Q: The target is a Halobacterial output domain-containing protein from Natronoarchaeum, with this sequence: MDIPPDAETVEIDLDTAVDVQILELVARVADRPVLELPALFDVVDSEALDVIVRDGIGITAMFEYADCMVHIDGTQIAVELLPG

The starting nanobody, numbered sequentially along its chain, is: QVQLQESGGGTVQPGGSLKLSCSAAPELFRMVPAVGWFRQAPGQEREFVAGIRWRDGSTYYADSVKGRFTISRDNAMNAVYLQMNSVKAEDTAVYYCAASLSSSRLTTESQYQYWGQGTQVTVSS

Predicted complex (target, then binder):
């Protein structure tokens, strides 16, 4: 599964919940304040996602959120705006 | 900046009761899946007291307050409460409300992004 080369990417910080890192990156890519985004927990089970990313091996995930595509590969989060 | 506001602090006798409140702007409580209470006594590190998750309504308590304190929420009022019963001298501290953009890792202070300024609770005769 390839992450687009133009996606905004960060290394996952295992000392911070992954859902916080997703929210911050999406806010940056979408140029919207975090508190104006849709609630992430309405879209995915973000607590479960944090557990499997932290404790899993070779985990990849992809989901739509806040007009973005979010990609997770177990070491990185990548976010790209979806075409309007 | 979005702010949490604690209220309800004061002086209470040992064995007494006190109810703390935490309120914030509606956009904060819409986004955060978790709210917690922390406390800091003079010369001590800030410690977890109680937390509540939006998703399943589950609550968590530090062992030192289990059975005496109850955390609850009122969605209509955009408020979270800490009911403190059977208070002891060691409950004397500044109590802080905090909110997290994540419902994981509730007992870890560094996982909370939004903090109130604190309210003093003093247990004395």
């Amino acid at each position: 599964m390839d992450i687009p080369p133009d996606a905004e990417t960060v290394e996952i910080d295992l000392d911070t919940a992954v859902d916080v890192q997703i929210l911050e990156l999406v806010a940056r890519v979408a140029d919207r304040p975090v508190l104006e985004l849709p609630a992430l927990f309405d879209v995915v089970d973000s607590e479960a996602l944090d557990v499997i990313v932290r404790d899993g091996i070779g985990i990849t995930a992809m989901f739509e959120y806040a007009d973005c595509m979010v990609h997770i590969d177990g070491t990185q989060i990548a976010v790209e705006l979806l075409p309007g | 900046q979005v702010q949490l506001q604690e209220s309800g602090g004061g002086t209470v006798q040992p064995g007494g009761s006190l109810k703390l409140s935490c309120s914030a702007a509606p956009e904060l409580f819409r986004m955060v899946p978790a709210v917690g209470w922390f406390r800091q006594a003079p010369g001590q590190e800030r410690e977890f007291v109680a937390g509540i998750r939006w998703r399943d309504g589950s609550t968590y308590y530090a062992d030192s307050v289990k059975g005496r304190f109850t955390i609850s929420r009122d969605n209509a009022m955009n408020a979270v409460y800490l009911q403190m019963n059977s208070v002891k001298a060691e409950d004397t501290a500044v109590y802080y409300c905090a909110a997290s953009l994540s419902s994981s890792r509730l007992t870890t202070e560094s996982q909370y992004q939004y903090w109130g300024q604190g309210t003093q609770v003093t247990v004395s005769s």

A: All structures and outcomes here are computed, and none is an experimental measurement.

Q: The first variant combines M31K and R105P. In the binder's CDR1, M31 packs against target V34, L35, L37 and A39. In CDR3, R105 hydrogen-bonds to the target's L14 backbone and forms a salt bridge with D50, near the like-charged R54. What happens?

A: Predicted affinity is lower, so the starting design remains the parent sequence. K31 hydrogen-bonds to the target backbone at L35 and L37, while binder R30 loses those same bonds. P105 makes no lasting contact. Lysine may simply displace its neighbor while giving up hydrophobic packing, though either mutation could be responsible.

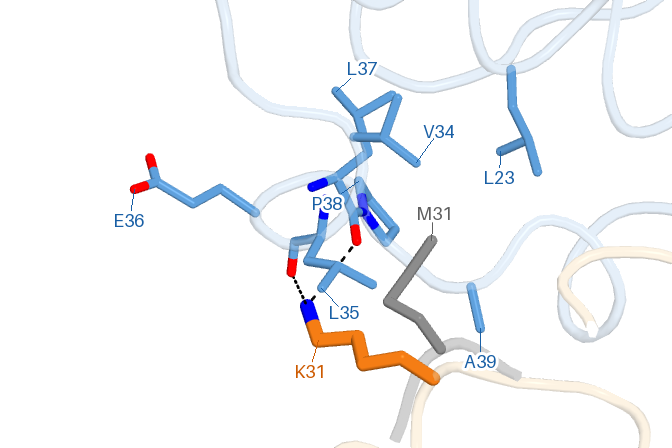
M31K near target V34, L35, L37 and A39, with the old side chain gray, the new one orange and target residues blue. Each close-up shows one of several predicted models, with close polar atoms joined by dashes; the text follows the consensus of the predictions, so the two can differ.

Q: What about R53E with R55S? These CDR2 arginines form salt bridges with target E47 and D45, respectively.

A: The pair is predicted to be tolerated, with no clear gain, and is not kept. Neither new residue holds on to the target, and binder R105 loses its bridge to target D50. These salt bridges apparently add little, perhaps because water competes for the charges.

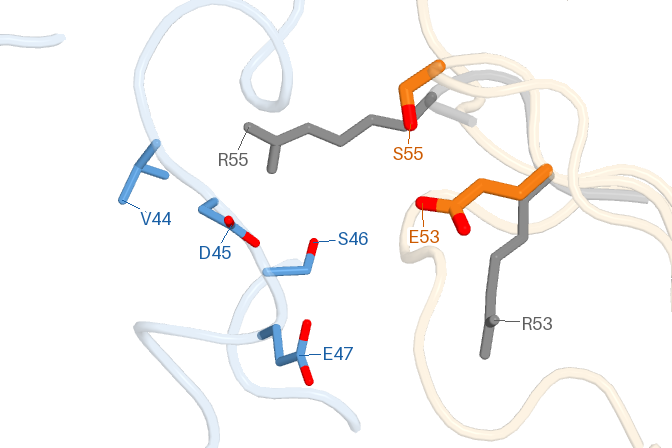
R53E and R55S beside target D45 and E47.

Q: Next come R30S, P33G, L101Y and Y114D. R30 bonds to the target backbone at L35 and L37, P33 rests on target F41, L101 on L23 and V34, and Y114 on L35.

A: This variant scores far below the parent sequence and has no reliable docked structure. Disturbing the target's L35 patch from several sides is a plausible cause, but no single mutation can be blamed.

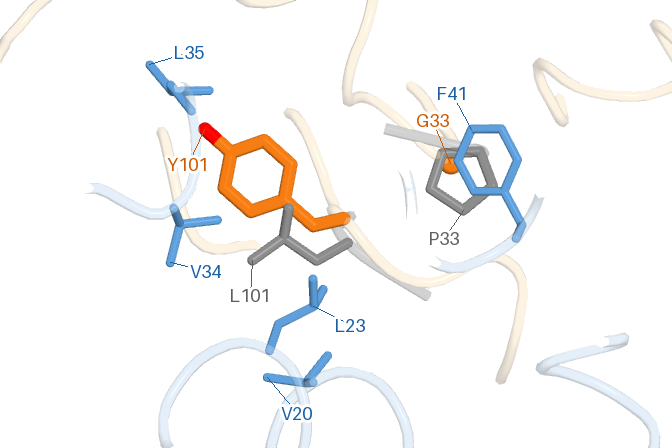
L101Y and P33G with target L23, V34, L35 and F41.

Q: And P33A alone, at the CDR1 position touching target F41?

A: It is computed to be favorable and enters the parent sequence. Alanine still packs on F41, binder M31 gains contact with target P38, and binder L101 loses V34. Removing the proline ring may let the loop settle more comfortably.

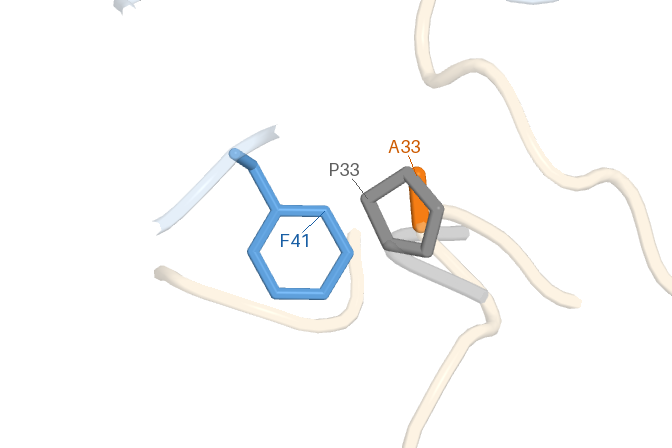
P33A next to target F41.

Q: S102 in CDR3 hydrogen-bonds to target D19. How does S102Y fare?

A: Predicted affinity is much lower, and the complex cannot be modelled with confidence. Tyrosine also has a hydroxyl, but at the end of a large ring, so it probably cannot fit where serine meets D19. Serine stays.

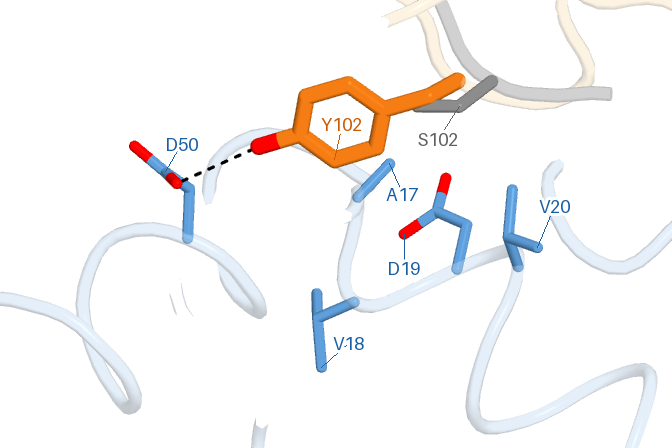
S102Y among target A17, D19, V20 and D50.

Q: Consider L101E, S102D, S104T and R105K together. L101 packs on target L23, S102 bonds to D19, and S104 to D50. R105 bonds to the target's L14 and D15 backbone, pairs with D50 and lies against R54.

A: The set is predicted to be severely damaging and is dropped. No trustworthy pose emerges. A carboxylate against hydrophobic L23 and another beside acidic D19 are likely liabilities, although neither is isolated here.

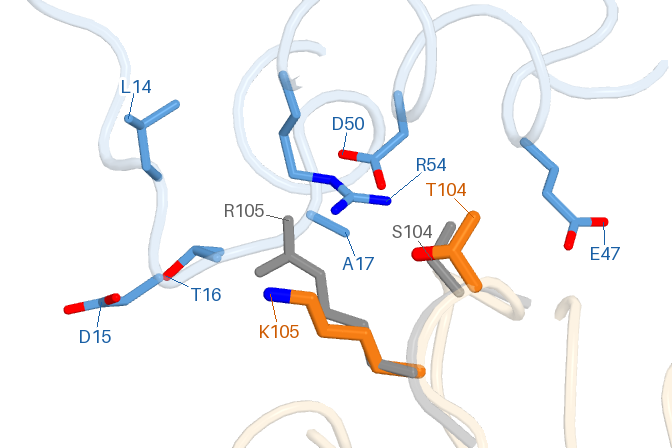
R105K and S104T, laid onto the earlier design's pose, near target D15, D50 and R54.

Q: What does L101Y do by itself, replacing the leucine on target L23?

A: It scores about level with the parent sequence, which keeps leucine. Tyrosine covers target L23 and V34, but binder L28 and Y114 lose L35, so gains and losses may cancel. This mutation alone does not account for the earlier large drop in the variant containing it.

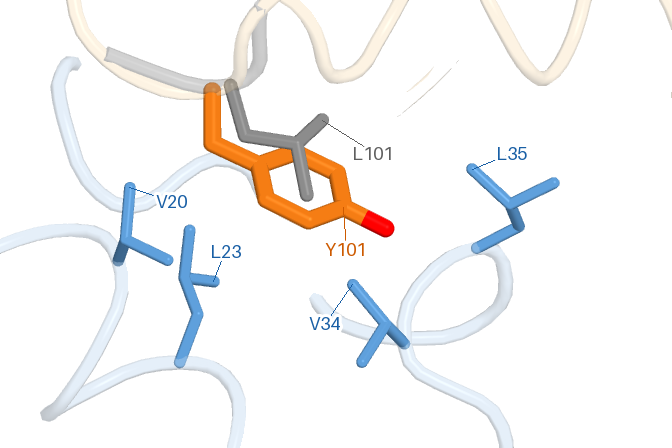
L101Y against target V20, L23, V34 and L35.

Q: Now take V32F, A33L, S102R and R105K. V32 only grazes target F41, A33 packs on it, S102 bonds to D19, and R105 spans L14, D15, D50 and R54.

A: They are expected to hurt badly, and none is retained. The binder has no dependable placement. Arginine might seem to suit acidic D19, but, as with tyrosine, its bulk may matter more. The enlarged CDR1 residues could also contribute.

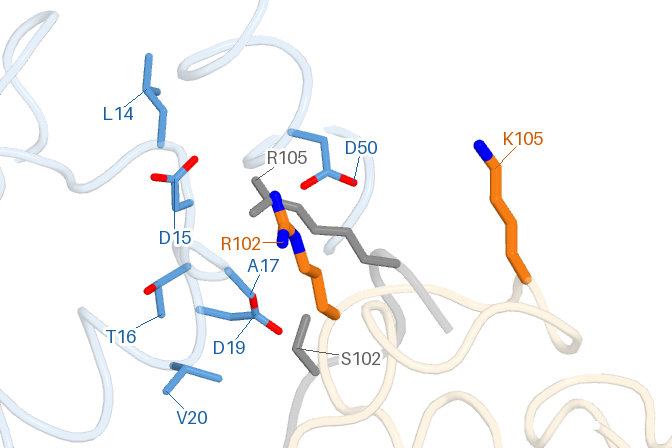
S102R and R105K near target D15, D19 and D50.

Q: How about R30Y, A33P, R105G and Q113S? R30 bonds to the target's L35 and L37 backbone, A33 touches F41, R105 lies across L14, D15, D50 and R54, and Q113 packs on V20.

A: This is computed to be strongly unfavorable, leaving the parent sequence as it is. With the docking uncertain, the reason is too. The variant undoes the helpful alanine and removes both arginines' hydrogen-bonding side chains.

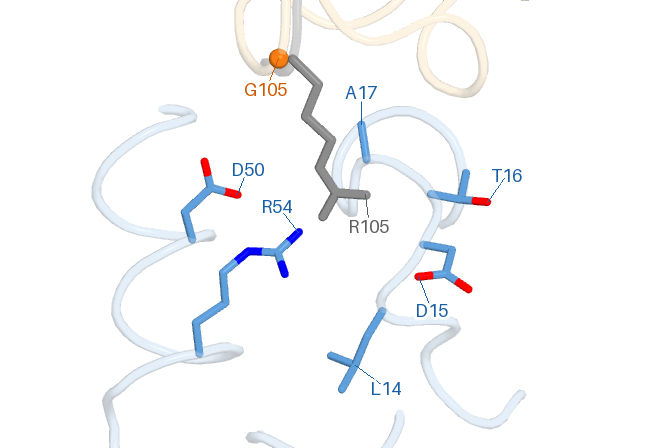
R105G with target L14, D15, D50 and R54.

Q: L101V shortens the side chain that packs on target L23. What is the result?

A: Predicted affinity is lower, so leucine stays. Valine touches target V20 and L23, but binder S104 loses its hydrogen bond to D50. Since the larger tyrosine is tolerated, valine's shorter reach or its branching near the backbone may be shifting CDR3.

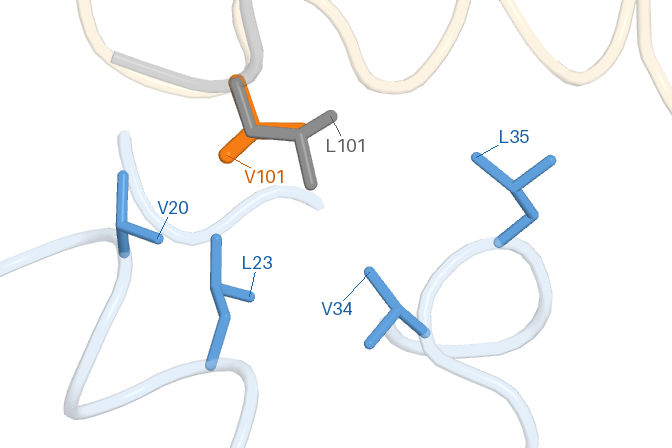
L101V beside target V20 and L23.

Q: S103M and S104R replace CDR3 serines that hydrogen-bond to target E47 and D50, respectively. How do they compare?

A: The pair is predicted to be advantageous, and both join the parent sequence. M103 packs on target E47, and R104 on A17 and R54, despite R54's like charge. Binder M31 loses target L37 and P38, and A33 loses F41. Longer side chains may cover enough surface to outweigh the lost interactions, though the credit cannot be divided.

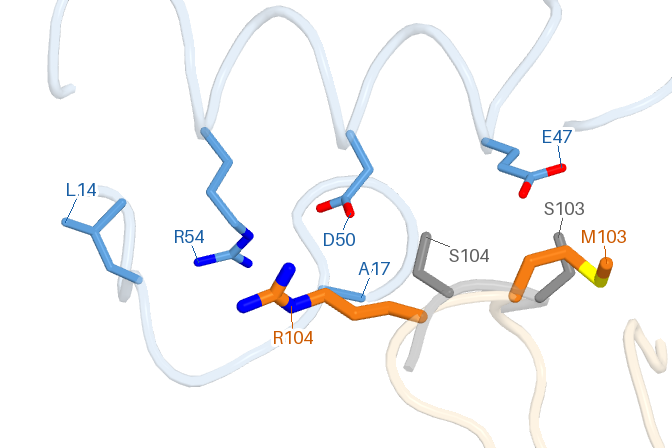
S103M and S104R near target A17, E47, D50 and R54.

Q: What of R30Y, R55G, R104S and Y114I? R30 bonds to the target's L35 and L37 backbone, R55 now rests on F41, R104 on A17 and R54, and Y114 on L35.

A: The variant falls far below the parent sequence in the predictions and is set aside. It yields no credible complex. Contacts in all the binder's CDRs change at once, so the cause remains open.

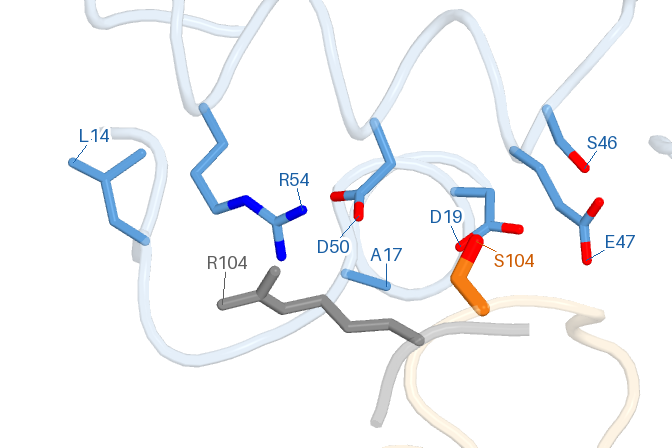
R104S with target A17, D50 and R54.

Q: And R30L with R104K, changing the arginine at the target's L35 and L37 backbone and the one against A17 and R54?

A: Predicted affinity drops sharply, and both arginines stay. No binding mode is well defined. Leucine's side chain cannot donate hydrogen bonds, while lysine keeps the charge but lacks arginine's flat guanidinium group. Either loss could matter.

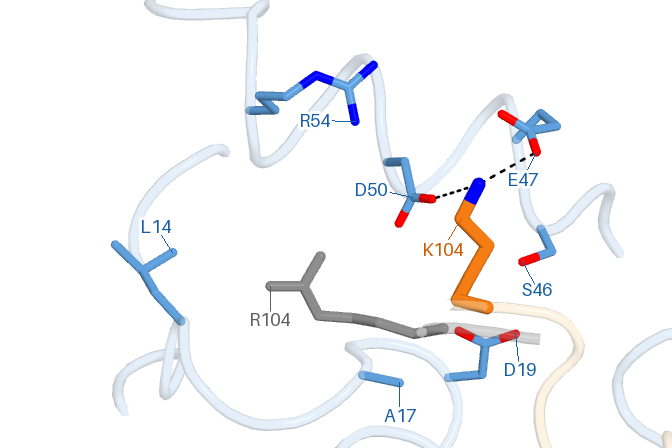
R104K near target A17, D50 and R54.

Q: Another variant carries L28Y, R105Y, Q111G and Y114F. L28 and Y114 pack on target L35, R105 now just brushes D15, and Q111 bonds to the D15 backbone.

A: It is expected to hurt and is not adopted. Y28 and F114 keep contact with target L35, and Y105 packs on T16 and A17 and hydrogen-bonds to R54. G111 loses its hold, and binder E27 leaves L35. These contacts do not clearly explain the decline, though glycine might loosen the loop.

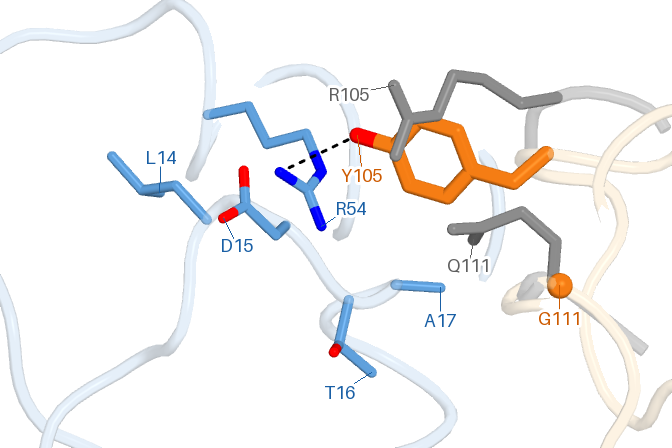
R105Y and Q111G near target D15, T16, A17 and R54.

Q: What happens with V32F and L101W? V32 hardly meets target F41, and L101 packs on L23.

A: The combination is predicted to be highly damaging and is discarded. The binder's position becomes uncertain. Tryptophan may exceed the space that accepts tyrosine, or F32 may disturb CDR1.

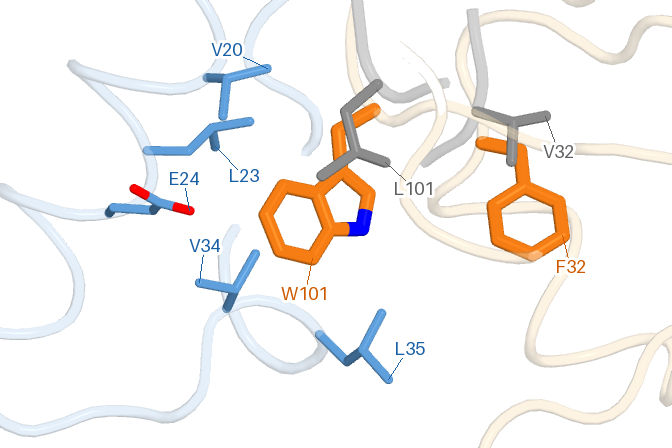
L101W and V32F with target V20, L23, V34 and L35.

Q: Take L28F, L106S, Q111H and Y112F. L28 packs on target L35 and Q111 bonds to the D15 backbone, while L106 and Y112 have no persistent target contact.

A: This variant scores above the parent sequence and replaces it. F28 packs on target L35, and the other new residues make no stable contact. Binder A33 regains target F41, R53 pairs with E47, and L101 reaches L35, while E27 loses L35 and Q113 loses V20. Phenylalanine may cover L35 better, but indirect effects on CDR3 shape are also possible.

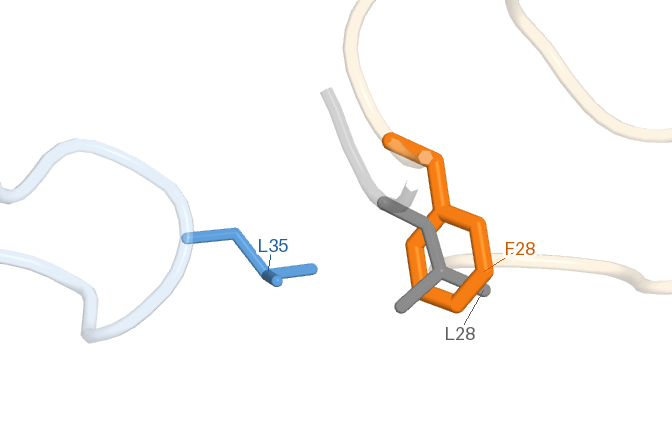
L28F against target L35.

Q: And V32N with A33L? V32 sits at the edge of target F41, and A33 packs on it.

A: They are computed to be very unfavorable and are not kept. N32 only skims target A39 and D42, and L33 has no steady contact. Binder M31 loses target A39, and L101 moves from L23 and L35 to V20 and V34. Leucine may be too large at position 33, or asparagine may unsettle the loop.

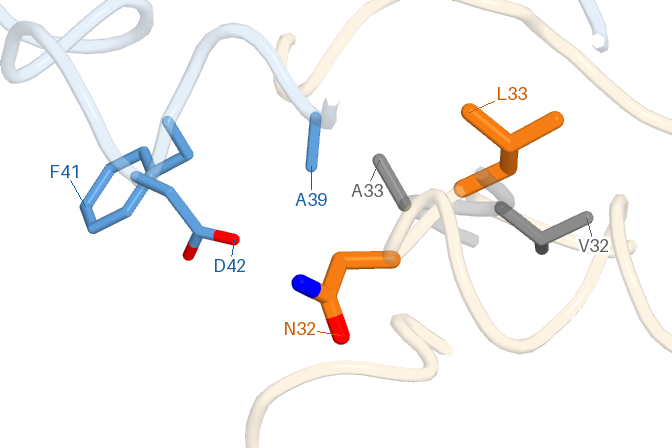
V32N and A33L near target A39, F41 and D42.

Q: Which design is best overall?

A: The one carrying L28F, P33A, S103M, S104R, L106S, Q111H and Y112F. It has a confidently modelled interface and much higher predicted affinity than the start: QVQLQESGGGTVQPGGSLKLSCSAAPEFFRMVAAVGWFRQAPGQEREFVAGIRWRDGSTYYADSVKGRFTISRDNAMNAVYLQMNSVKAEDTAVYYCAASLSMRRSTTESHFQYWGQGTQVTVSS

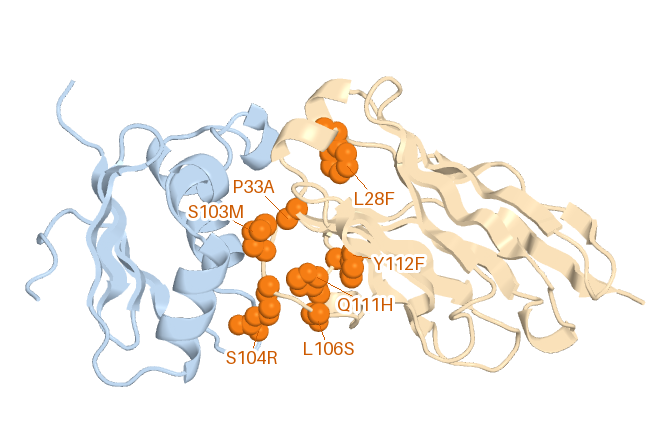
The whole final complex, with the target pale blue, the binder pale orange and side chains that differ from the start as orange spheres.

Q: What does this target want from a binder?

A: The predictions favor hydrophobic cover around target L35, supplied by binder V2, F28, M31, L101 and Y114, with R30 bonding to the backbone at L35 and L37. Position 101 also meets target L23 and suits leucine or tyrosine better than valine. Against target F41, alanine at binder position 33 is preferred to proline.

On the acidic side, they favor a small serine at binder position 102 for target D19, followed by long side chains. In the best design, M103 packs on target F41 and E47 and bonds to D19 through its backbone, while R104 and R105 form salt bridges with D50 and E47. The starting CDR2 salt bridges appear dispensable.

The clearest things to avoid are tyrosine at binder position 102 and valine at 101. Replacing R30 or V32, putting leucine at 33, or adding acidic residues at 101 and 102 also accompanies large predicted losses, but only alongside other mutations, so those warnings are less certain.